A nanobody against a bacterial sterol-binding protein

A leucine in a helix, just past a short glycine-aspartate loop, marks the centre of the site on this bacterial sterol-binding protein. A phenylalanine and methionines extend it into a hydrophobic patch, with a strand running alongside.

Target sequence: MLGAFEPGGEKAQKGNGGDGLTVKTVFDRLPEAFQADRAAGVDVVFQFHISGPDGGSWYATVKEGSCSVTRGTHESPTSTIKMADADFVKLIKGELNAMKAFTTGKLMVEGDLMKSQLVEKLFKF

Starting nanobody: EVQLVESGGGLVQAGGSLRLSCVASGITLSDAAMAWYRQPPGNERDWVATIHRDYRNYADSVKGRFTVSRDNAKNTLYLQMNSLEPEDTATYYCWDVQDNIWGQGTLVTVSS

Computed backbone of the complex, before any changes:
């Protein structure tokens, strides 16, 4: 369950908050949202396929306490997460609950569901 | 209260078949997101299969050999395992994703 993306975290609280959040900007900033102190022993690849005109595909690799994000499709992801672009942005903003999105089909997960739940623990927006 | 009880494990020769059952109480399986995981000796639990509504997905290592299904009248989830290999040896667990409830597991041993 992704929590609300707080525009500007600590940095943006100083006047750089606001709208303009897009799918691309979320993935551009995903490594900054990564919480290395919660990643001990974690070795996963999260594939994201975001549909719609503002969508795209990215994968996040979490290994050895580090996170990298690459545009494209990984050949062997641990879990694949699929959502429409508008729903994804709502999820990041905290306007859509992750479990509710999953049970209603707005958030689809392929592969290891248990490990996909690590996304909310590893990333704080 | 949700409870899950797995059964059907045992000793089987490589190439053989087994069907595992997971009987649920306290939940209606027809709407639930459910999964099978397995824990080989001395290892972490590995994902095997997921079933939710019409969606079914399998780990690459079991695709074409394992099939997840359910019988709503019996409130039971199944894992049909064919063409078993020694690497399939593990304790198999069913998981209620939404309630985060696991069964106690059933041991499958595949001998060569």
């Amino acid at each position: 369950m992704l929590g609300a993306f707080e525009p500007g975290g600590e940095k943006a609280q100083k006047g750089n908050g606001g709208d303009g959040l897009t799918v691309k900007t979320v993935f551009d900033r995903l490594p900054e949202a990564f919480q290395a102190d919660r990643a001990a022993g974690v070795d996963v690849v999260f594939q994201f396929h975001i549909s719609g005109p503002d969508g795209g595909s990215w994968y996040a690799t979490v290994k050895e306490g580090s996170c990298s994000v690459t545009r494209g499709t990984h050949e062997s992801p641990t879990s694949t997460i699929k959502m429409a672009d508008a729903d994804f942005v709502k999820l990041i903003k905290g306007e859509l609950n992750a479990m509710k999105a999953f049970t209603t089909g707005k958030l689809m997960v392929e592969g290891d569901l248990m490990k996909s739940q690590l996304v909310e623990k590893l990333f704080k927006f | 209260e949700v409870q899950l009880v797995e059964s059907g494990g045992g000793l089987v020769q490589a190439g053989g078949s087994l069907r595992l059952s997971c009987v649920a109480s306290g939940i209606t399986l027809s709407d639930a997101a459910m999964a099978w995981y397995r824990q080989p000796p001395g290892n972490e639990r590995d994902w095997v299969a997921t079933i939710h509504r019409d969606y079914r997905n399998y780990a690459d290592s079991v695709k074409g050999r394992f099939t997840v299904s359910r019988d709503n009248a019996k409130n039971t989830l199944y894992l049909q395992m064919n063409s078993l290999e020694p690497e399939d040896t593990a304790t198999y667990y069913c998981w209620d994703v939404q309630d985060n409830i696991w069964g106690q597991g059933t041991l499958v041993t595949v001998s060569s």

All structures and binding changes here are predicted by computer, with none measured in the lab. Numbering is sequential along each chain and follows no antibody scheme. Each variant is made from the running best, initially the starting nanobody.

The first variant makes two replacements in CDR2, R53S and N57R. Binder Arg53 hydrogen-bonds to the backbone of target Thr103, while Asn57 grazes target Glu110 and Gly111. This variant is predicted to bind less strongly than the start. It has no reliable pose, so the lost arginine and the added bulk at position 57 both remain possible causes.

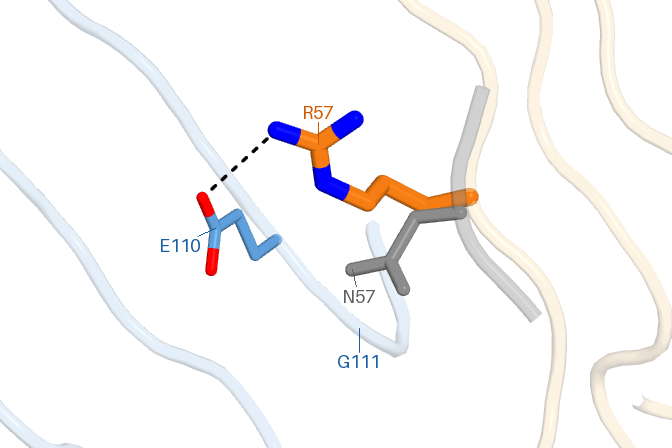
N57R is shown with the old side chain gray, the new one orange, and target Glu110 and Gly111 blue. Dashes in these pictures mark polar contacts in a single prediction; the text follows the consensus of the predictions, so the two can differ.

T50I and Y55E also alter CDR2. Thr50 rests against target Leu113, and Tyr55 lies on target Glu110 while bonding to the backbone of Val109. Predicted binding places the pair far below the running best. No dependable pose emerges, though a glutamate beside target Glu110 could be repelled.

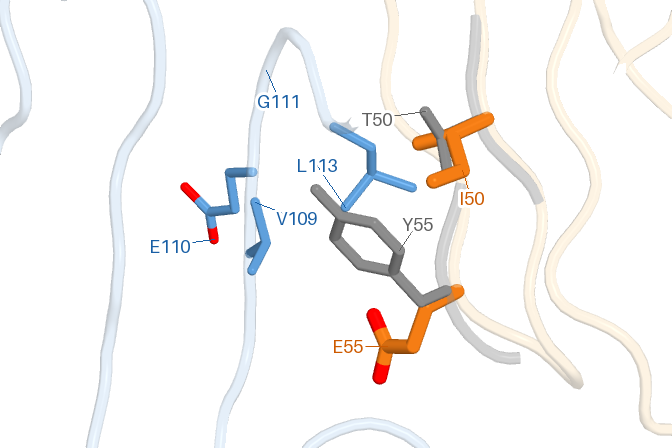
Y55E and T50I are laid onto the earlier pose beside target Val109, Glu110, Gly111 and Leu113.

R53S next comes with W95S. Arg53 bonds to target Thr103, and Trp95 in CDR3 covers target Leu113, Met114 and Gln117. Under these replacements, the interface is expected to become much weaker. The binder cannot be placed with confidence, plausibly in part because serine cannot cover a hydrophobic helix face as an indole ring does.

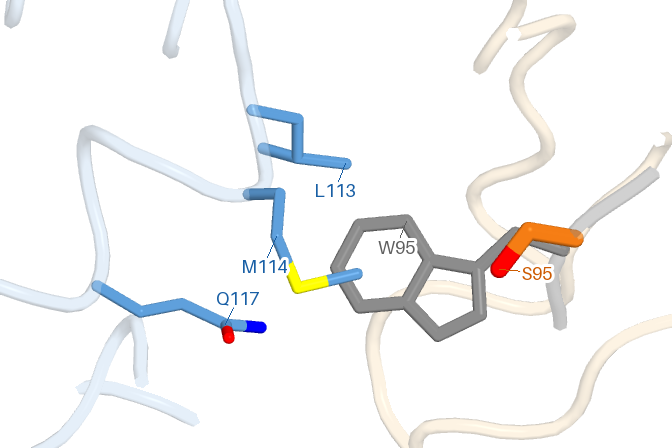
W95S is shown with target Leu113, Met114 and Gln117.

R53L and Q98Y replace the same arginine and a CDR3 glutamine that leans on target Met99 and Thr103. With both in place, the modelled binder appears to underperform the running best by a wide margin. Its contacts are uncertain. Leucine has no side-chain hydrogen bond to offer, and tyrosine may crowd the helix.

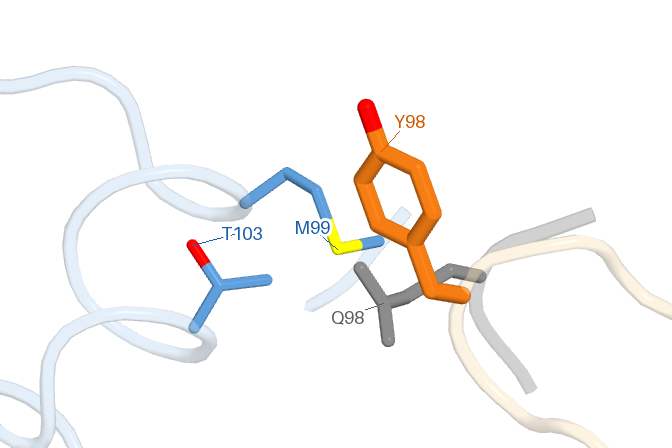
Q98Y is shown with target Met99 and Thr103.

R53N and W95H again change the arginine at target Thr103 and the tryptophan over target Leu113, Met114 and Gln117. The variant is expected to bind far less strongly, and its pose is unresolved. Histidine is aromatic but smaller and more polar than tryptophan, and asparagine may fall short of arginine's reach.

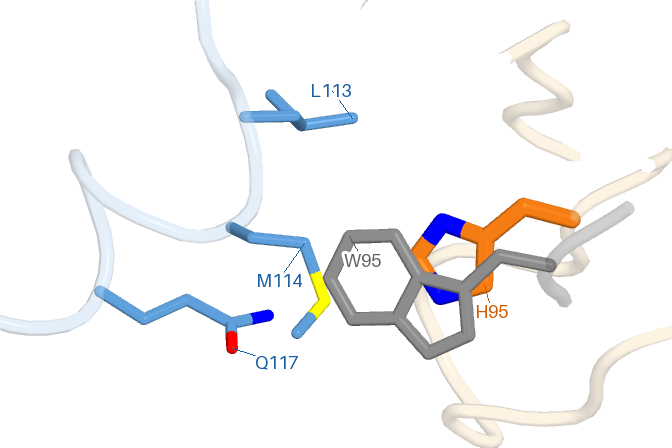
W95H is shown with target Leu113, Met114 and Gln117.

T50G and Q98L replace the threonine on target Leu113 and the glutamine on target Met99 and Thr103. The prediction puts this pair far below the running best. There is no trustworthy pose to explain it, although glycine would leave no side chain to meet Leu113.

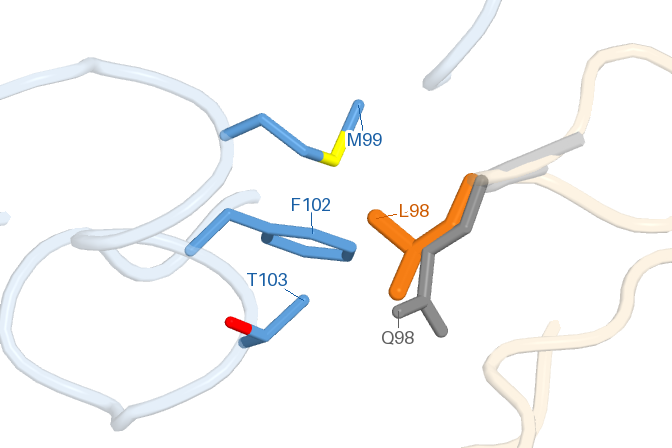
Q98L is laid onto the earlier pose beside target Met99, Phe102 and Thr103.

A33G and V97A shorten Ala33 in CDR1, which touches target Phe102, and Val97 in CDR3, which touches target Leu113. Under this pair, the interface is predicted to become stronger, and the variant becomes the running best. Gly33 only brushes the target, while Ala97 still meets Leu113 and its backbone bonds to target Gln117. Binder His52 gains a bond to the target's Phe102 backbone. In exchange, binder Tyr37 and Tyr55 lose bonds to the backbone of target Leu113 and Val109 respectively, and Gln98 leaves target Thr103. The smaller residues may let the binder settle differently on the patch.

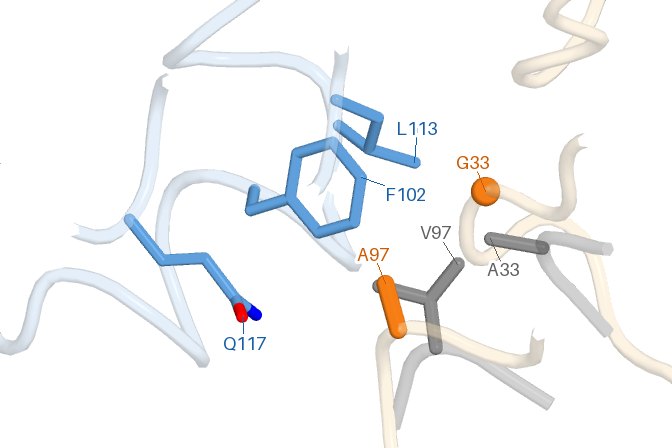
V97A and A33G are shown with target Phe102, Leu113 and Gln117.

G33A alone restores the methyl group where glycine skims target Phe102 and Leu113. With it, the modelled binder appears to underperform the running best. Ala33 presses on Phe102 again and Tyr55 regains its bond to target Val109, but His52 loses its bond to Phe102. Thr50 and Tyr55 also lose their packing against target Leu113 and Met108 respectively. Glycine therefore seems to matter in its own right, perhaps by making room for CDR2 to approach.

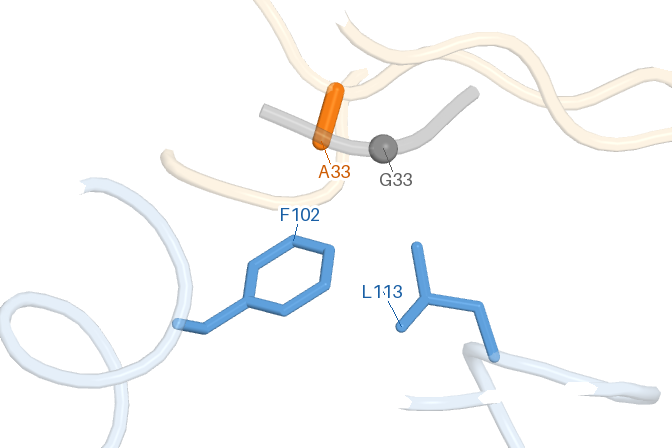
G33A is shown with target Phe102 and Leu113.

G33M and H52M replace that glycine and the CDR2 histidine, which bonds to the target's Phe102 backbone and lies against Phe102 and Met108. The variant is predicted to bind much less strongly. No reliable pose results, but if alanine crowds position 33, methionine would likely do so too.

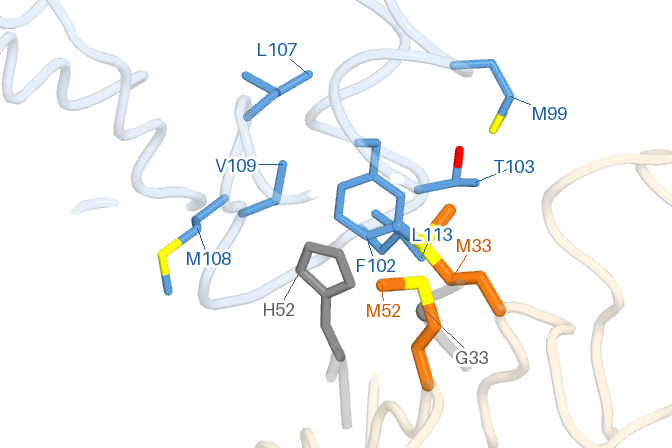
H52M and G33M are shown with target residues including Phe102, Met108 and Leu113.

Y55R and N57W change Tyr55, now resting on target Met108, and Asn57, now bonded to the backbone of target Gly111. Computed binding falls far below that of the running best. The new contacts are unknown, though tryptophan may be too large to sit against this loop.

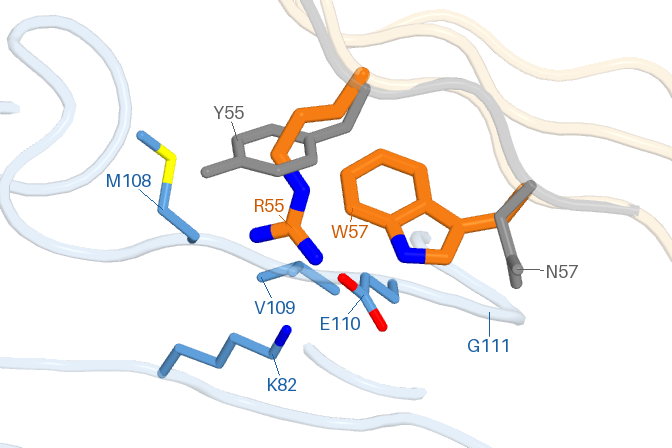
N57W and Y55R are laid onto the earlier pose near target Met108, Glu110 and Gly111.

H52Y and R53K replace the neighbours that bond to the backbone of target Phe102 and Thr103, with Arg53 also touching target Gly105. The interface is expected to become much weaker, and the binder finds no convincing placement. Lysine keeps the positive charge, so the cause may lie in tyrosine's bulk or in altered hydrogen-bond geometry at either position.

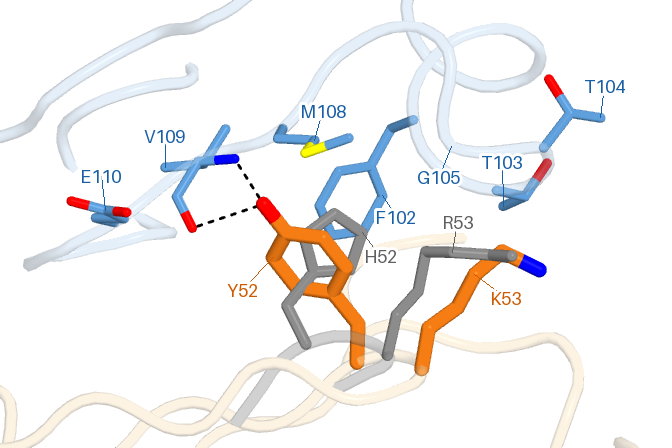
H52Y and R53K are shown with target residues including Phe102, Thr103, Gly105 and Met108.

H52V and R53L put aliphatic side chains in place of the same partners of target Phe102 and Thr103. In the prediction, this binder underperforms the running best. Val52 still sits against Phe102, but Leu53 hardly reaches Thr103. Neither side chain can bond to the target backbone, which likely accounts for the decline.

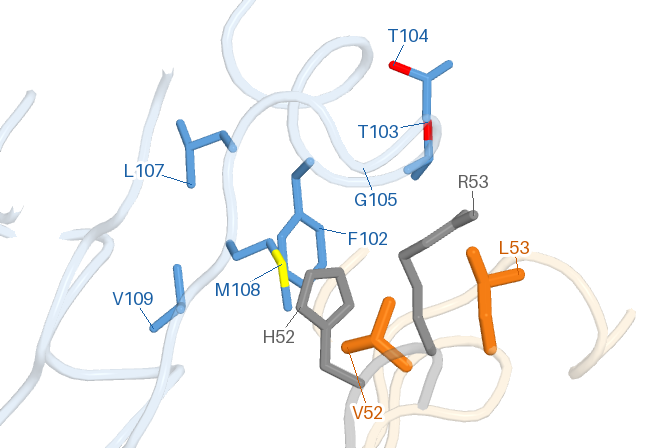
H52V and R53L are shown with target residues including Phe102, Thr103 and Met108.

R53Q and Y55W change the arginine at target Thr103 and Gly105 and the tyrosine on target Met108. The variant is expected to bind less strongly. Trp55 keeps the Met108 contact, whereas Gln53 only skims target Thr103, Thr104 and Gly105. The missing backbone bond is the likelier cause, though neither replacement is tested alone.

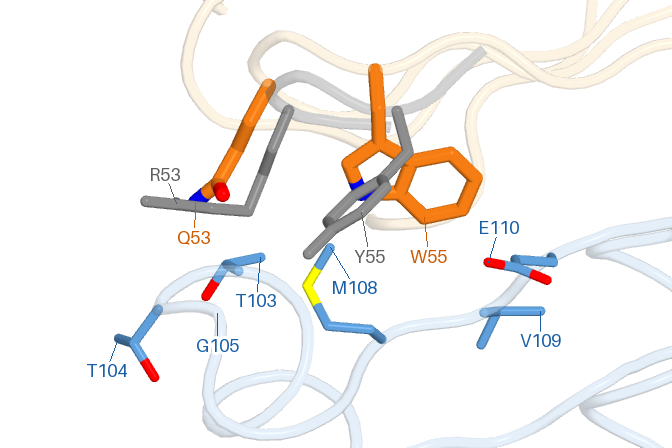
R53Q and Y55W are shown with target residues including Thr103, Gly105 and Met108.

G33P and T50P replace the glycine near target Phe102 and the threonine that touches target Leu113 and bonds to the Gly111 backbone. The calculation places the pair far below the running best, with no dependable pose. Proline restricts the backbone and lacks an amide hydrogen, so either replacement could distort the binding face.

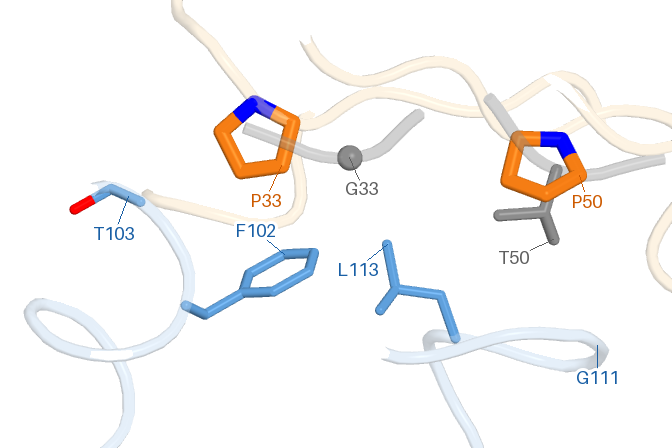
G33P and T50P are shown with target Phe102, Thr103, Gly111 and Leu113.

A32Y and N57K alter Ala32 in CDR1, which has no consistent target contact, and Asn57, which bonds to target Gly111. Under these replacements, the interface is predicted to become much weaker. The pose is uncertain, but the result fits the earlier declines with arginine and tryptophan at position 57, each likewise accompanied by another replacement.

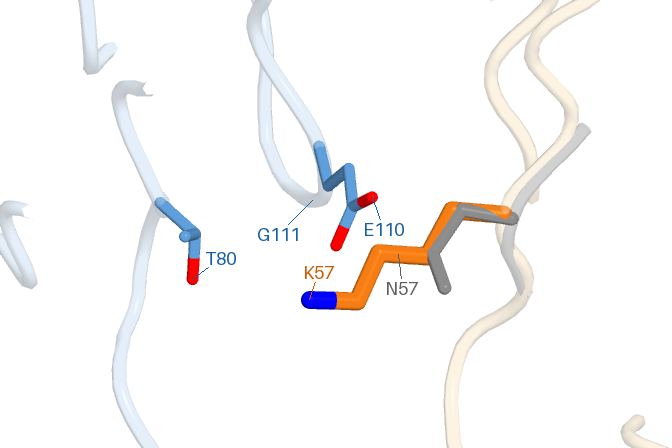
N57K is laid onto the earlier pose beside target Thr80, Glu110 and Gly111.

R53H alone replaces the arginine that bonds to target Thr103 and touches Gly105. With it in place, the modelled binder appears roughly to match the running best, which keeps Arg53. His53 lies against Thr103 and bonds to the target backbone at both Phe102 and Thr103. This suggests that backbone hydrogen bonding matters more here than a full positive charge.

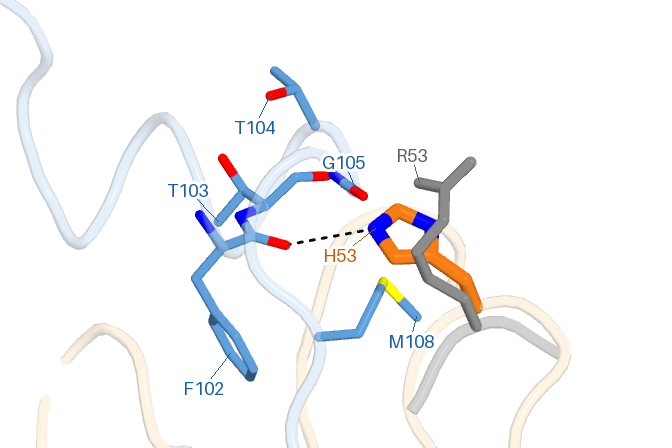
R53H is shown with target residues including Phe102, Thr103 and Gly105.

N57S alone shortens the asparagine that bonds to the backbone of target Gly111. The variant is predicted to bind more strongly, and it becomes the running best. Ser57 keeps that bond and also nestles against target Glu110, although binder Ala97 loses its bond to target Gln117. A small polar side chain seems to fit better where the target strand runs into the loop.

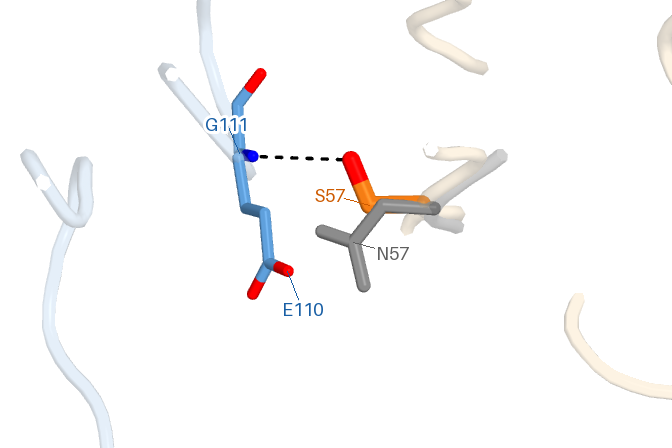
N57S is shown with target Glu110 and Gly111.

H52V and A97F replace the histidine at target Phe102 and Met108 and the alanine on target Leu113. Predicted binding is about level with the running best, and neither replacement is kept. Val52 loses the backbone bond but touches target Phe102, Met108 and Leu113, while Phe97 spreads over target Met99, Phe102, Leu113 and Gln117. The added hydrophobic contact may offset the lost bond.

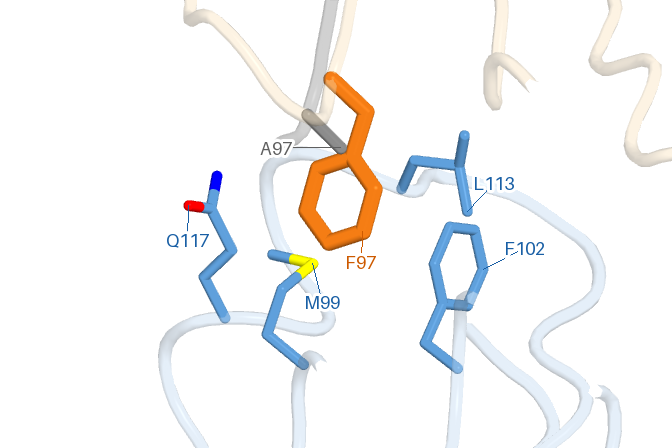
A97F is shown with target Met99, Phe102, Leu113 and Gln117.

Y55S and N100H change Tyr55, which lies on target Met108 and Glu110, and Asn100 in CDR3, which only grazes target Met1. Under this pair, the interface is expected to become stronger, making this variant the running best. Ser55 keeps only faint contact with the strand, while His100 hydrogen-bonds to target Gln117. Elsewhere, binder Ala35 meets target Leu113, His52 adds a bond to the target's Val109 backbone, and Ala97 recovers its bond to Gln117. Removing the tyrosine ring may give His52 access to the strand while His100 secures CDR3, but their contributions cannot be separated.

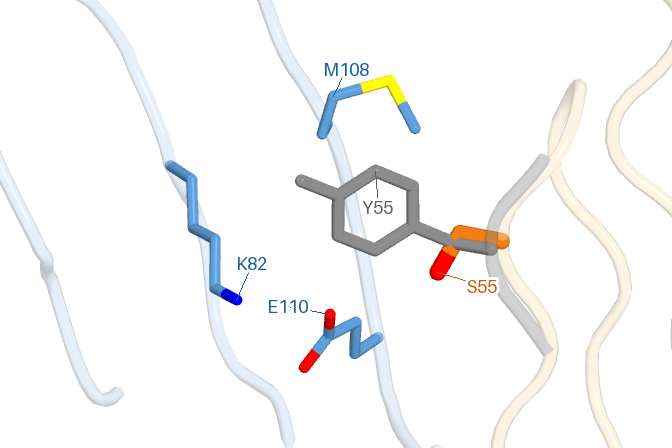
Y55S is shown with target Lys82, Met108 and Glu110.

This variant is the best overall. It carries A33G, Y55S, N57S, V97A and N100H, has a confidently modelled interface, and is predicted to bind far more strongly than the start.

Final nanobody: EVQLVESGGGLVQAGGSLRLSCVASGITLSDAGMAWYRQPPGNERDWVATIHRDSRSYADSVKGRFTVSRDNAKNTLYLQMNSLEPEDTATYYCWDAQDHIWGQGTLVTVSS

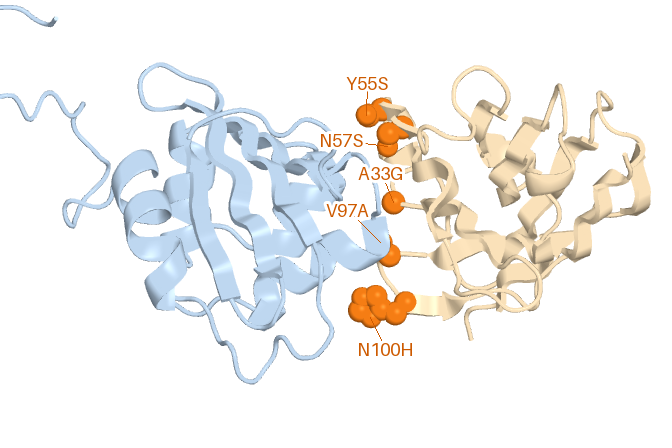
The final complex shows the target in pale blue and the binder in pale orange, with side chains that differ from the start as orange spheres.

The predictions favor a binder that covers target Leu113 and Met114 with hydrophobic groups and hydrogen-bonds to the exposed backbone nearby. Binder Trp95 supplies aromatic cover, joined by framework Tyr37 and Trp102 on target Met114 and by Trp47 on target Gly111 and Asp112, though these framework residues are never varied. In CDR2, Thr50 and Ser57 bond to target Gly111, His52 to target Phe102 and Val109, and Arg53 to target Thr103. These positions appear to suit hydrogen-bonding side chains of matching reach, with histidine serving about as well as arginine at 53.

The favored binder also has glycine at 33 and a small polar residue at 57, with Ser55 and His100 supported as a pair. Position 97 accepts alanine, or phenylalanine when paired with Val52. The predictions argue against a side chain at 33 and, on the weaker evidence of paired replacements, against long side chains at 57, prolines at 33 and 50, shrinking Trp95, or giving up CDR2's bonds to the target backbone without adding contact elsewhere.